A Nanobody against the C-Terminal Domain of an RNA Polymerase Alpha Subunit

The target is an RNA polymerase alpha subunit C-terminal domain-containing protein from Candidatus Rokubacteria bacterium, and the chain used here may be only one domain of it. In bacteria, this domain is best known for contacting promoter DNA and transcription activators. The binder is a nanobody, a single antibody domain that reaches its target mainly through three loops, CDR1, CDR2 and CDR3. Structures and outcomes alike are computed, not measured: they are likely, but no experiment has verified them.

Target sequence: MTTGAPEEDEEAEVASSEAYLREALGKTLEELALPARAINALKGADMHVVADLVQKSETDLVDVKNLGEKSIDEIKAALATLGLSLGMRIDPNVLGALGRGIAGELR

Starting binder sequence: EVQLVESGGGLVQPGGSLRLSCAASGGRIRAFPVGWFRQAPGKEREFVAAINVYVDNIAYADSVKGRFTISADNSKNTAYLQMNSLKPEDTAVYYCAKIGPSGDGDWGQGTLVTVSS

This is the structural model for those sequences.
Amino acid sequence: MTTGAPEEDEEAEVASSEAYLREALGKTLEELALPARAINALKGADMHVVADLVQKSETDLVDVKNLGEKSIDEIKAALATLGLSLGMRIDPNVLGALGRGIAGELR
Amino acid sequence: EVQLVESGGGLVQPGGSLRLSCAASGGRIRAFPVGWFRQAPGKEREFVAAINVYVDNIAYADSVKGRFTISADNSKNTAYLQMNSLKPEDTAVYYCAKIGPSGDGDWGQGTLVTVSS
Repeated sequence: MTTGAPEEDEEAEVASSEAYLREALGKTLEELALPARAINALKGADMHVVADLVQKSETDLVDVKNLGEKSIDEIKAALATLGLSLGMRIDPNVLGALGRGIAGELR
Repeated sequence: EVQLVESGGGLVQPGGSLRLSCAASGGRIRAFPVGWFRQAPGKEREFVAAINVYVDNIAYADSVKGRFTISADNSKNTAYLQMNSLKPEDTAVYYCAKIGPSGDGDWGQGTLVTVSS
């Protein structure tokens, strides 16, 4: 065992974490463990991938048509199992790599 | 290859506390989300808590909010689950896992927590 706190390659850790985020945030909503009714409600609000969802606050979701309190709890639980949550601030570099902008433009 | 080893389980009375540890080797806990899951006898494995150190994101199952706290010590490459106000319903084998981007995880062997009078 090397001594004490070993030197870490922080660039590699950042790259690994960013790669994780790109892959997780790029998943479709169907890839979450959510009921079809919740997925359909989110799609009706123009959300299609996880990146769209995590950028919304819980308050934002209360206003989504056909999305009840139980579905919001299910959404929070599904995101939590991916190490994600609602209301995340996503690095613009990660969003750019996914082809997702705040304006919803395809890339 | 990342390996995760859980420890800290035991027998505790209702209302008691335990602190679980998840020591990582072969990889850094800053590089991936770490989660705690539990499985009670005859039940499906359920999510308990997760931490993503890189983005400072922490999530809890509703059933443990306010009672359990997940944390990490990067210098020790270890994640922790502080469990307070334990109830008999918390009895389970607790697993620490590296959380994959598809929701899959690499599970440890687990540590048994029994909450009983």

Residues are numbered sequentially along each chain shown, not by an antibody numbering scheme. The site on the target is built mostly from helices, with a loop at its edge. One part, from Glu10 to Lys27, is rich in acid but also offers Tyr20, Leu21 and Ala24. The other runs from Asp73 to Asp91 and includes Ala80, Leu82, Gly83, Ser85 and Met88. In the starting model, CDR1 of the binder places Arg28 and Arg30 against the target's Glu13, and Pro33 against Tyr20. In CDR2, Tyr54 lies over Val14, Ser17 and Glu18, while Asn57 hydrogen-bonds near Gly83 and Ser85. CDR3 sets Ile99 on Leu82 and Pro101 among Tyr20, Glu23 and Ala24. Each trial below is compared with the running best, which at first is this starting design.

The first trial is S102F, in CDR3. The binder's Ser102 is a small polar residue that hydrogen-bonds to the target's Lys27. Binding to the target under S102F is predicted to be impaired, and the starting design stays the running best. The model finds no reliable placement for Phe102, so its contacts cannot be read. A plausible reason is size, since a large aromatic ring replaces a very small side chain.

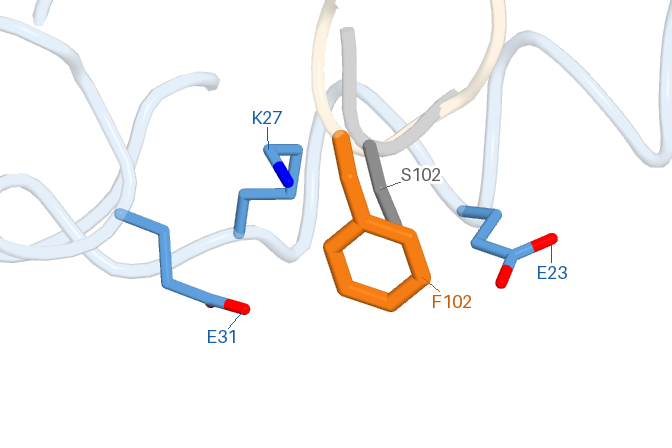
Close-up of S102F, with the old side chain in gray, the new one in orange and target residues Glu23, Lys27 and Glu31 in blue. The close-ups each come from a single predicted structure, whose polar contacts are dashed; some don't hold up in repeat predictions, and the text doesn't count them.

The next trial is I58T + G100S. Ile58, in CDR2, has no steady contact with the target, and Gly100, in CDR3, only grazes Tyr20 and Leu82. If I58T + G100S is tested, it should come out ahead of the running best; the pair is carried forward. Thr58 now brushes Ser85, and Ser100 still grazes Tyr20. Nearby, Ile99 gains contact with Tyr20 and the backbone of Pro101 hydrogen-bonds to Lys27, though Ser102 loses its own bond to that lysine. The firmer CDR3 contacts may explain the gain, but the two changes came together and their shares are unknown.

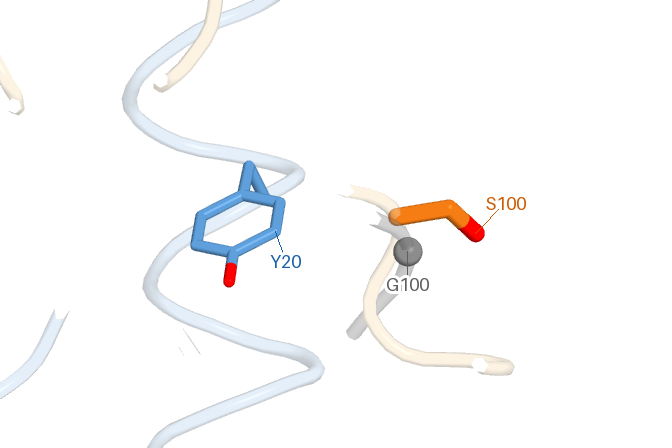
Close-up of G100S beside target residue Tyr20.

A31Y + Y54K changes two loops at once. Ala31, in CDR1, rests on Glu13 and hydrogen-bonds through its backbone to Ser16 and Ser17. Tyr54, in CDR2, covers Val14, Ser17, Glu18 and Leu21 and hydrogen-bonds to Glu18. A31Y + Y54K on the binder: predicted binding far down vs. the running best, so neither change is kept. Neither new side chain has a dependable position in the model. Bulk at position 31 or the loss of the aromatic ring at 54 could each be to blame, and this trial cannot separate them.

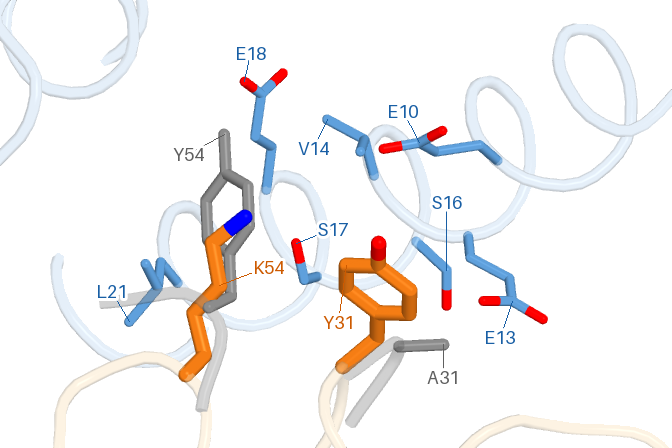
Close-up of A31Y and Y54K, with target residues Glu10, Glu13, Val14, Ser16, Ser17, Glu18 and Leu21.

Y54L + N57T alters two CDR2 residues. Tyr54 has the contacts just described; Asn57 uses its side chain to hydrogen-bond to the backbone of Gly83 and to Ser85, and also rests on Met88. Benchmarked against the running best, the Y54L + N57T variant is predicted to rank far lower for binding, and it is set aside. The model is unsure where both new residues lie. Leucine is greasy but has neither an aromatic ring nor a hydroxyl, which may matter here, although the change at 57 may contribute as much.

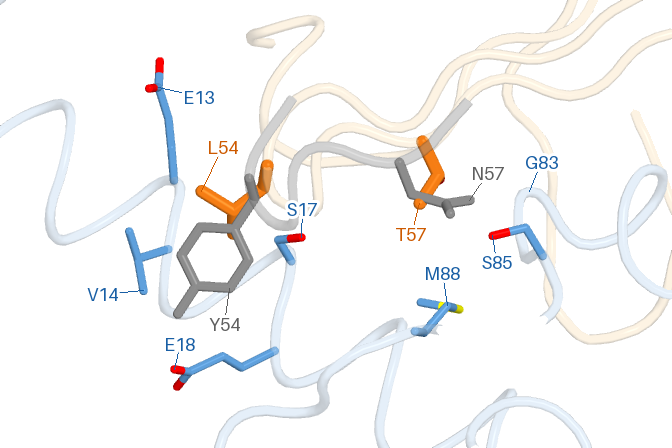
Close-up of Y54L and N57T, with target residues Glu13, Val14, Ser17, Glu18, Gly83, Ser85 and Met88.

Y54W tests position 54 alone. Tryptophan keeps an aromatic side chain but is larger than tyrosine and lacks its hydroxyl. The sequence containing Y54W is predicted to bind the target much more loosely, and Tyr54 remains. Trp54 has no trustworthy placement, so the lost contacts cannot be traced one by one. The likely inference is that aromatic character alone is not enough, and that tyrosine's size, its hydroxyl or both matter beside Glu18.

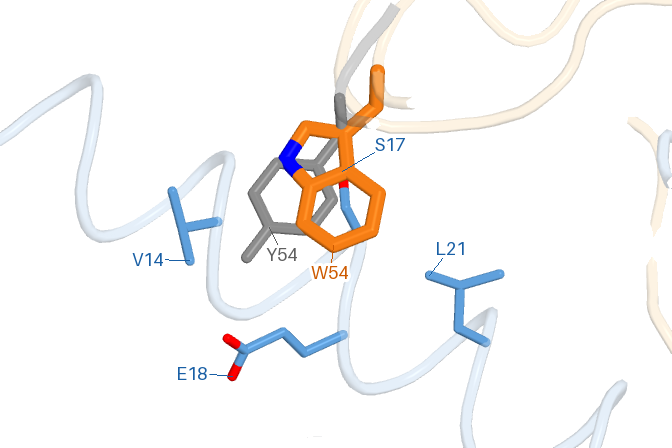
Close-up of Y54W, with target residues Val14, Ser17, Glu18 and Leu21.

G105N lies toward the far end of CDR3, where Gly105 has no steady contact with the target. Binding to the target under G105N is predicted to be greatly improved, and Asn105 joins the running best. Yet Asn105 does not touch the target steadily either, and two contacts elsewhere disappear: the backbone hydrogen bond from Ala31 to Ser17, and the contact of Ile99 with Tyr20. The interface therefore does not explain this gain.

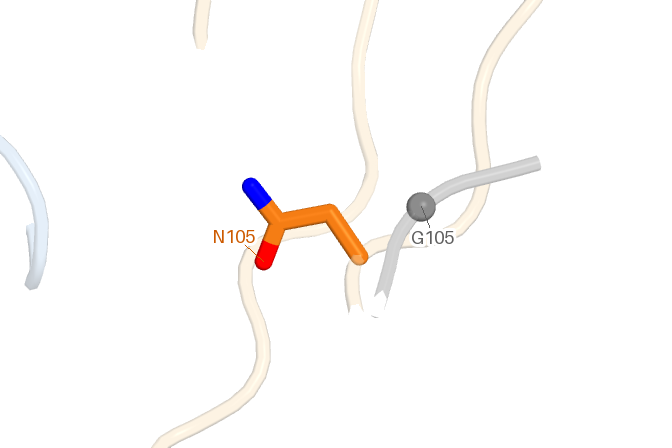
Close-up of G105N, where no target residue is close enough to be drawn.

I99L exchanges one greasy side chain for another of the same size but different shape. Ile99, in CDR3, now rests on Leu82 alone. If I99L is tested, it should come out ahead of the running best, and Leu99 is carried forward. Leu99 reaches both Tyr20 and Leu82, so the probable reason is better nonpolar coverage of the two.

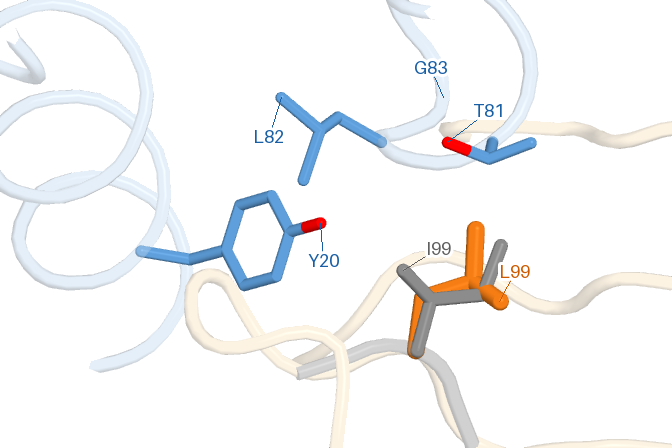
Close-up of I99L, with target residues Tyr20, Thr81, Leu82 and Gly83.

P101Y replaces a compact, rigid residue in CDR3 with a large aromatic one. Pro101 nestles against Tyr20, Glu23 and Ala24, and its backbone hydrogen-bonds to Lys27. P101Y on the binder: predicted binding down vs. the running best, so proline is retained. Tyr101 keeps all of those contacts, but its neighbor Leu99 loses Tyr20. The larger side chain may be disturbing the loop around it.

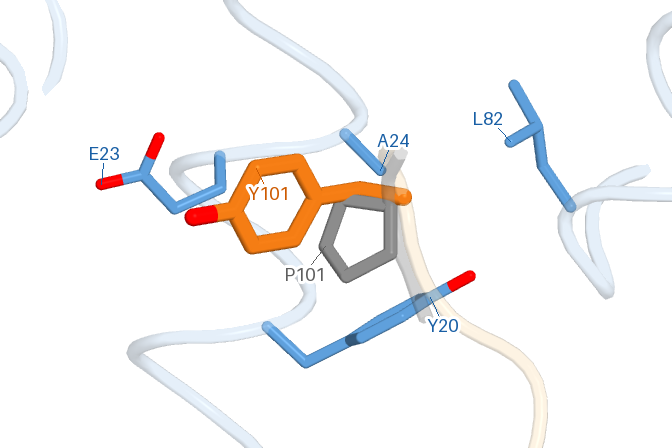
Close-up of P101Y, with target residues Tyr20, Glu23, Ala24 and Leu82.

S102A returns to the position of the first trial, this time removing only a hydroxyl. In the running best, Ser102 has just a glancing contact with Lys27. Benchmarked against the running best, the S102A variant is predicted to rank equally for binding, and serine stays. Ala102 lightly meets Glu23 instead. With so little contact before or after, a small effect is unsurprising.

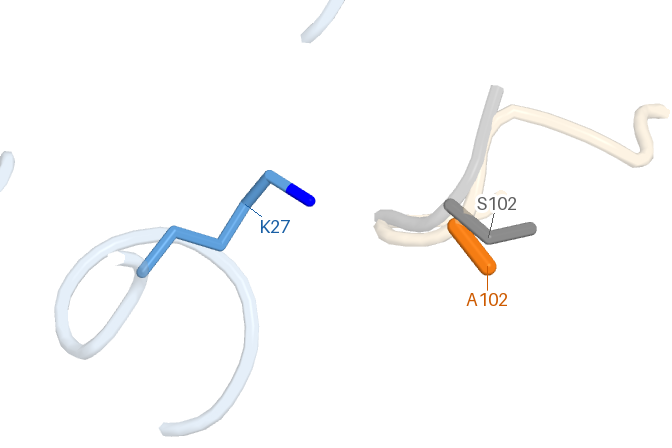
Close-up of S102A beside target residue Lys27.

A31G trims the CDR1 residue that rests on Glu13 and hydrogen-bonds through its backbone to Ser16 and Ser17. The sequence containing A31G is predicted to bind the target with about unchanged tightness, and the running best keeps Ala31. Gly31 preserves both backbone hydrogen bonds, and although its own contact with Glu13 goes, Arg30 now lies against that residue. The preserved backbone bonds probably account for the even result.

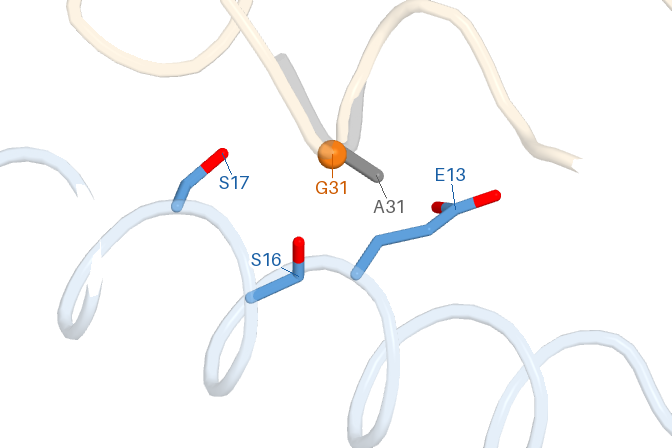
Close-up of A31G, with target residues Glu13, Ser16 and Ser17.

L99H + S100W changes neighboring CDR3 residues. Leu99 covers Tyr20 and Leu82, while Ser100 only skims the same two. Binding to the target under L99H + S100W is predicted to be severely impaired, and both changes are dropped. The model cannot place either new side chain with confidence. Histidine is more polar than leucine and tryptophan far bulkier than serine; either could be the cause.

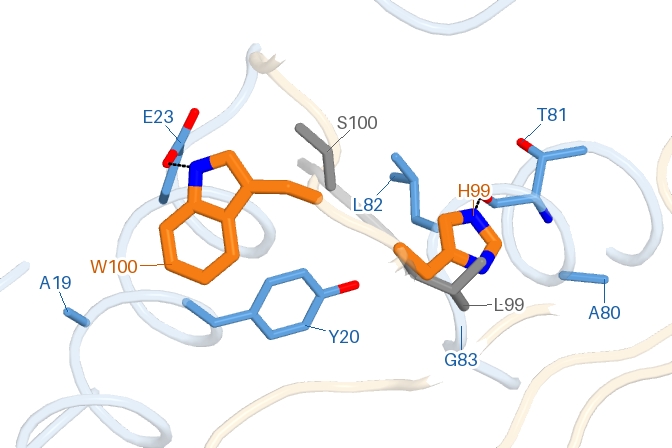
Close-up of L99H and S100W, with target residues Ala19, Tyr20, Glu23, Ala80, Thr81, Leu82 and Gly83.

N57G removes the CDR2 side chain that hydrogen-bonds to the backbone of Gly83 and to Ser85 and rests on Met88. If N57G is tested, it should come out behind the running best, which keeps Asn57. Gly57 makes no steady contact with the target, and a new contact between Arg30 and Glu13 does not appear to compensate. The simplest inference is that the polar side chain itself is useful here.

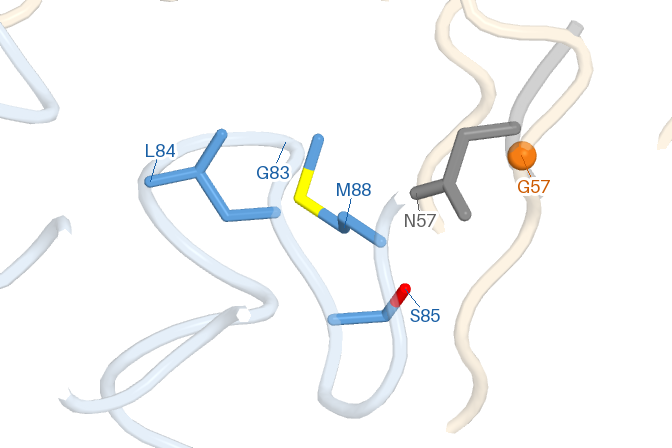
Close-up of N57G, with target residues Gly83, Leu84, Ser85 and Met88.

P101Q puts a flexible polar side chain where Pro101 sits against Tyr20, Glu23 and Ala24. P101Q on the binder: predicted binding down vs. the running best, and proline is kept again. Gln101 holds the same contacts, including the backbone hydrogen bond to Lys27, and Arg30 gains contact with Glu13. Leu99, however, loses both Tyr20 and Leu82, so the likely cost is nonpolar contact next door.

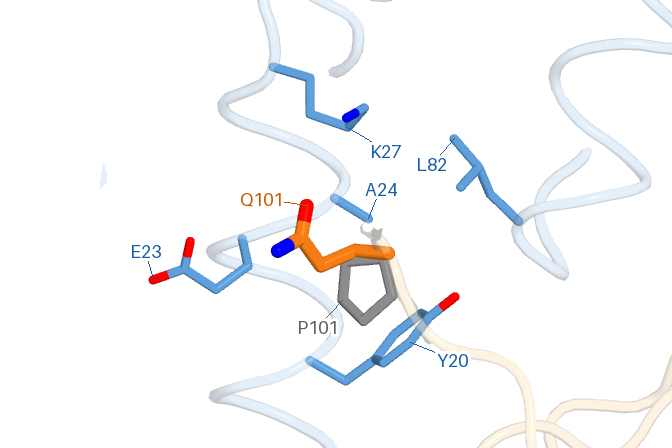
Close-up of P101Q, with target residues Tyr20, Glu23, Ala24, Lys27 and Leu82.

A59F enlarges a small CDR2 residue that rests on Ala80. Benchmarked against the running best, the A59F variant is predicted to rank far lower for binding, and it is not adopted. Phe59 actually touches more of the target: Ala80, Gly83, Leu84 and Ser85. But Asn57 loses its hydrogen bond to the Gly83 backbone and its contact with Met88, which suggests that the added bulk comes at its neighbor's expense.

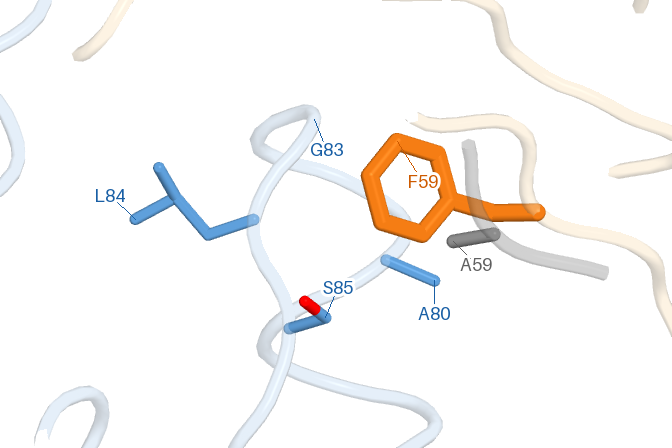
Close-up of A59F, with target residues Ala80, Gly83, Leu84 and Ser85.

R30K + A50S joins a change in CDR1 to one in CDR2. Arg30 forms salt bridges with Glu10 and Glu13, and its backbone hydrogen-bonds to Ser17; Ala50 makes only passing contact with Ala80 and Gly83. The sequence containing R30K + A50S is predicted to bind the target with about unchanged tightness, and the running best stands. Lys30 keeps the backbone bond but not the salt bridges, while Ser50 gains a hydrogen bond to the backbone of Ala80. A loss and a gain may be offsetting each other, though the pair cannot show this.

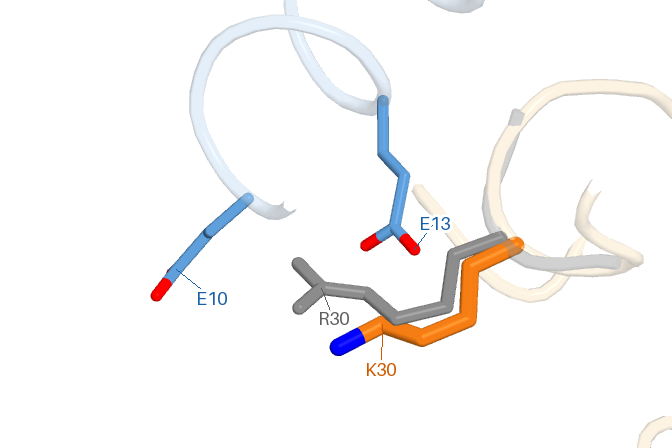
Close-up of R30K, with target residues Glu10 and Glu13.

P101F again places an aromatic ring at Pro101, this time without a hydroxyl. Binding to the target under P101F is predicted to be strongly impaired, and Pro101 stays. Phe101 keeps Ala24 but leaves Tyr20 and Glu23, moving onto Lys27, Glu31, Leu32 and Leu82. The backbone hydrogen bond to Lys27 is gone, and so is the contact between Leu99 and Tyr20. The large ring probably cannot occupy proline's place without shifting the loop.

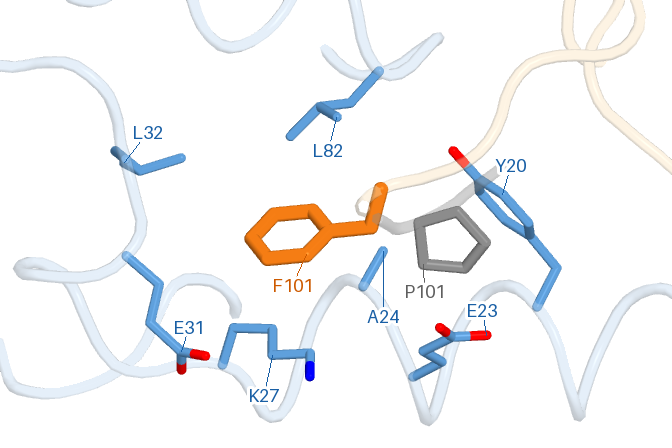
Close-up of P101F, with target residues Tyr20, Glu23, Ala24, Lys27, Glu31, Leu32 and Leu82.

F32Y adds a hydroxyl to a CDR1 residue that makes only light contact with Ser17. If F32Y is tested, it should come out about level with the running best, so phenylalanine stays. Tyr32 lightly touches Ser16 as well as Ser17. The residue is marginal to the interface in both forms, which fits the flat result.

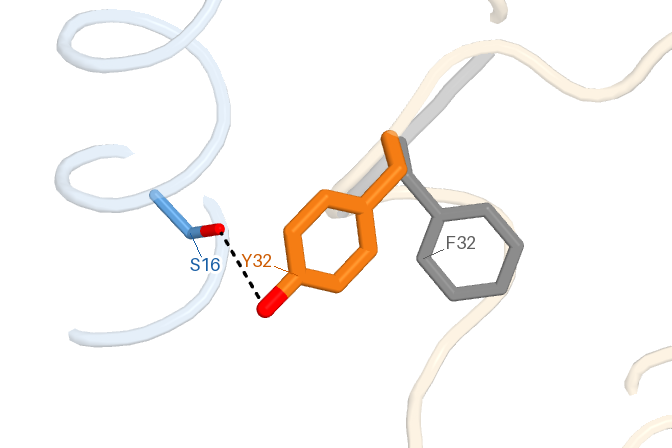
Close-up of F32Y beside target residue Ser16.

P33L replaces the CDR1 proline that lies against Tyr20 with a larger, more flexible side chain. P33L on the binder: predicted binding far down vs. the running best, and Pro33 is retained. No dependable position emerges for Leu33. Since leucine is also nonpolar, greasiness alone seems insufficient; proline's compact, rigid shape is the likelier asset.

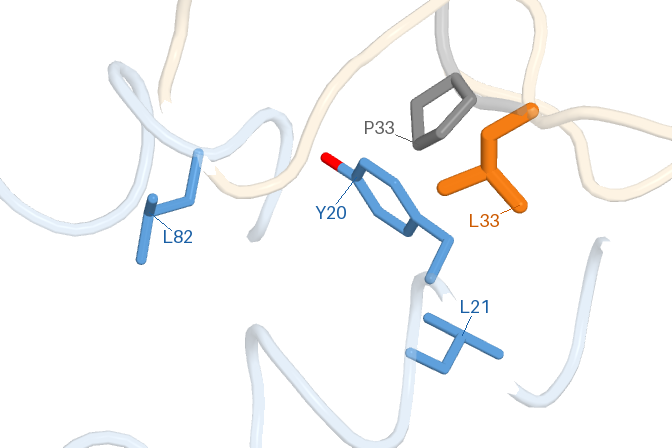
Close-up of P33L, with target residues Tyr20, Leu21 and Leu82.

A31L + S100Q enlarges one residue in CDR1 and one in CDR3. Ala31 rests on Glu13 and hydrogen-bonds through its backbone to Ser16 and Ser17; Ser100 skims Tyr20 and Leu82. Benchmarked against the running best, the A31L + S100Q variant is predicted to rank far lower for binding, and neither change is kept. Leu31 still meets Glu13 but loses both backbone hydrogen bonds, and Gln100 touches the target as lightly as serine did. Arg28 also loses its contact with Glu13, Arg30 its backbone bond to Ser17, and Leu99 its contact with Tyr20. Bulk at position 31 is a reasonable suspect, but the pairing leaves room for doubt.

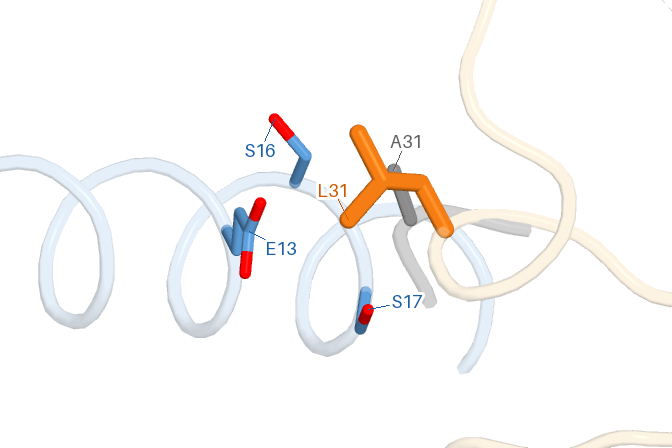
Close-up of A31L, with target residues Glu13, Ser16 and Ser17.

The overall best is therefore the design carrying I58T, G100S, G105N and I99L, predicted to bind far better than the starting design.

Best design sequence: EVQLVESGGGLVQPGGSLRLSCAASGGRIRAFPVGWFRQAPGKEREFVAAINVYVDNTAYADSVKGRFTISADNSKNTAYLQMNSLKPEDTAVYYCAKLSPSGDNDWGQGTLVTVSS

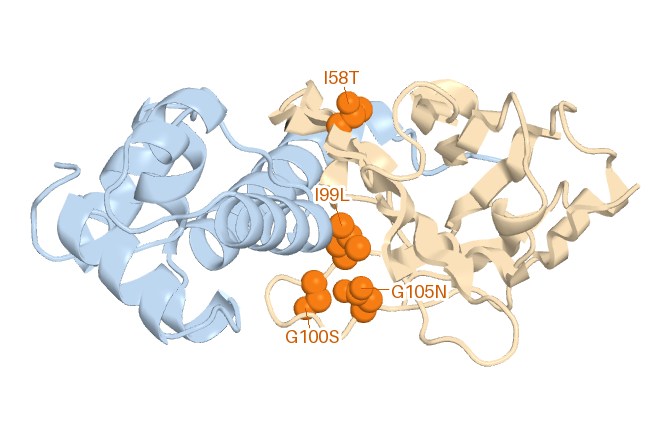
The whole complex, with the target in pale blue, the binder in pale orange and the side chains that differ from the start as orange spheres.

Taken together, the predictions favor a binder that fits this site closely rather than one that simply covers more of it. Position 54 wants tyrosine, over Val14, Ser17, Glu18 and Leu21: tryptophan alone fares far worse, and lysine and leucine fail in pairs. Position 57 wants asparagine's polar side chain, facing Gly83 and Ser85. Proline is favored at 33 and 101, both beside Tyr20, and every replacement tried at either is predicted to weaken binding. Position 99 wants a nonpolar side chain for Tyr20 and Leu82, with leucine ahead of isoleucine.

Small residues suit positions 31, 59 and 102. Glycine matches alanine at 31, while the larger residues there fail only in company with other changes, so that lesson is less certain. Arg28 and Arg30 suit the acidic patch around Glu13, but the even result for lysine at 30, paired with another change, leaves the value of arginine's salt bridges open. Asn105 is worth keeping even though its contacts do not explain its benefit, and Thr58 and Ser100 are supported only as a pair. What to avoid is bulk that displaces a neighbor, even when it adds contacts of its own. Two untested weak points remain, where like charges sit close together: the binder's Asp62 near the target's Asp73, and its Lys65 near Lys76.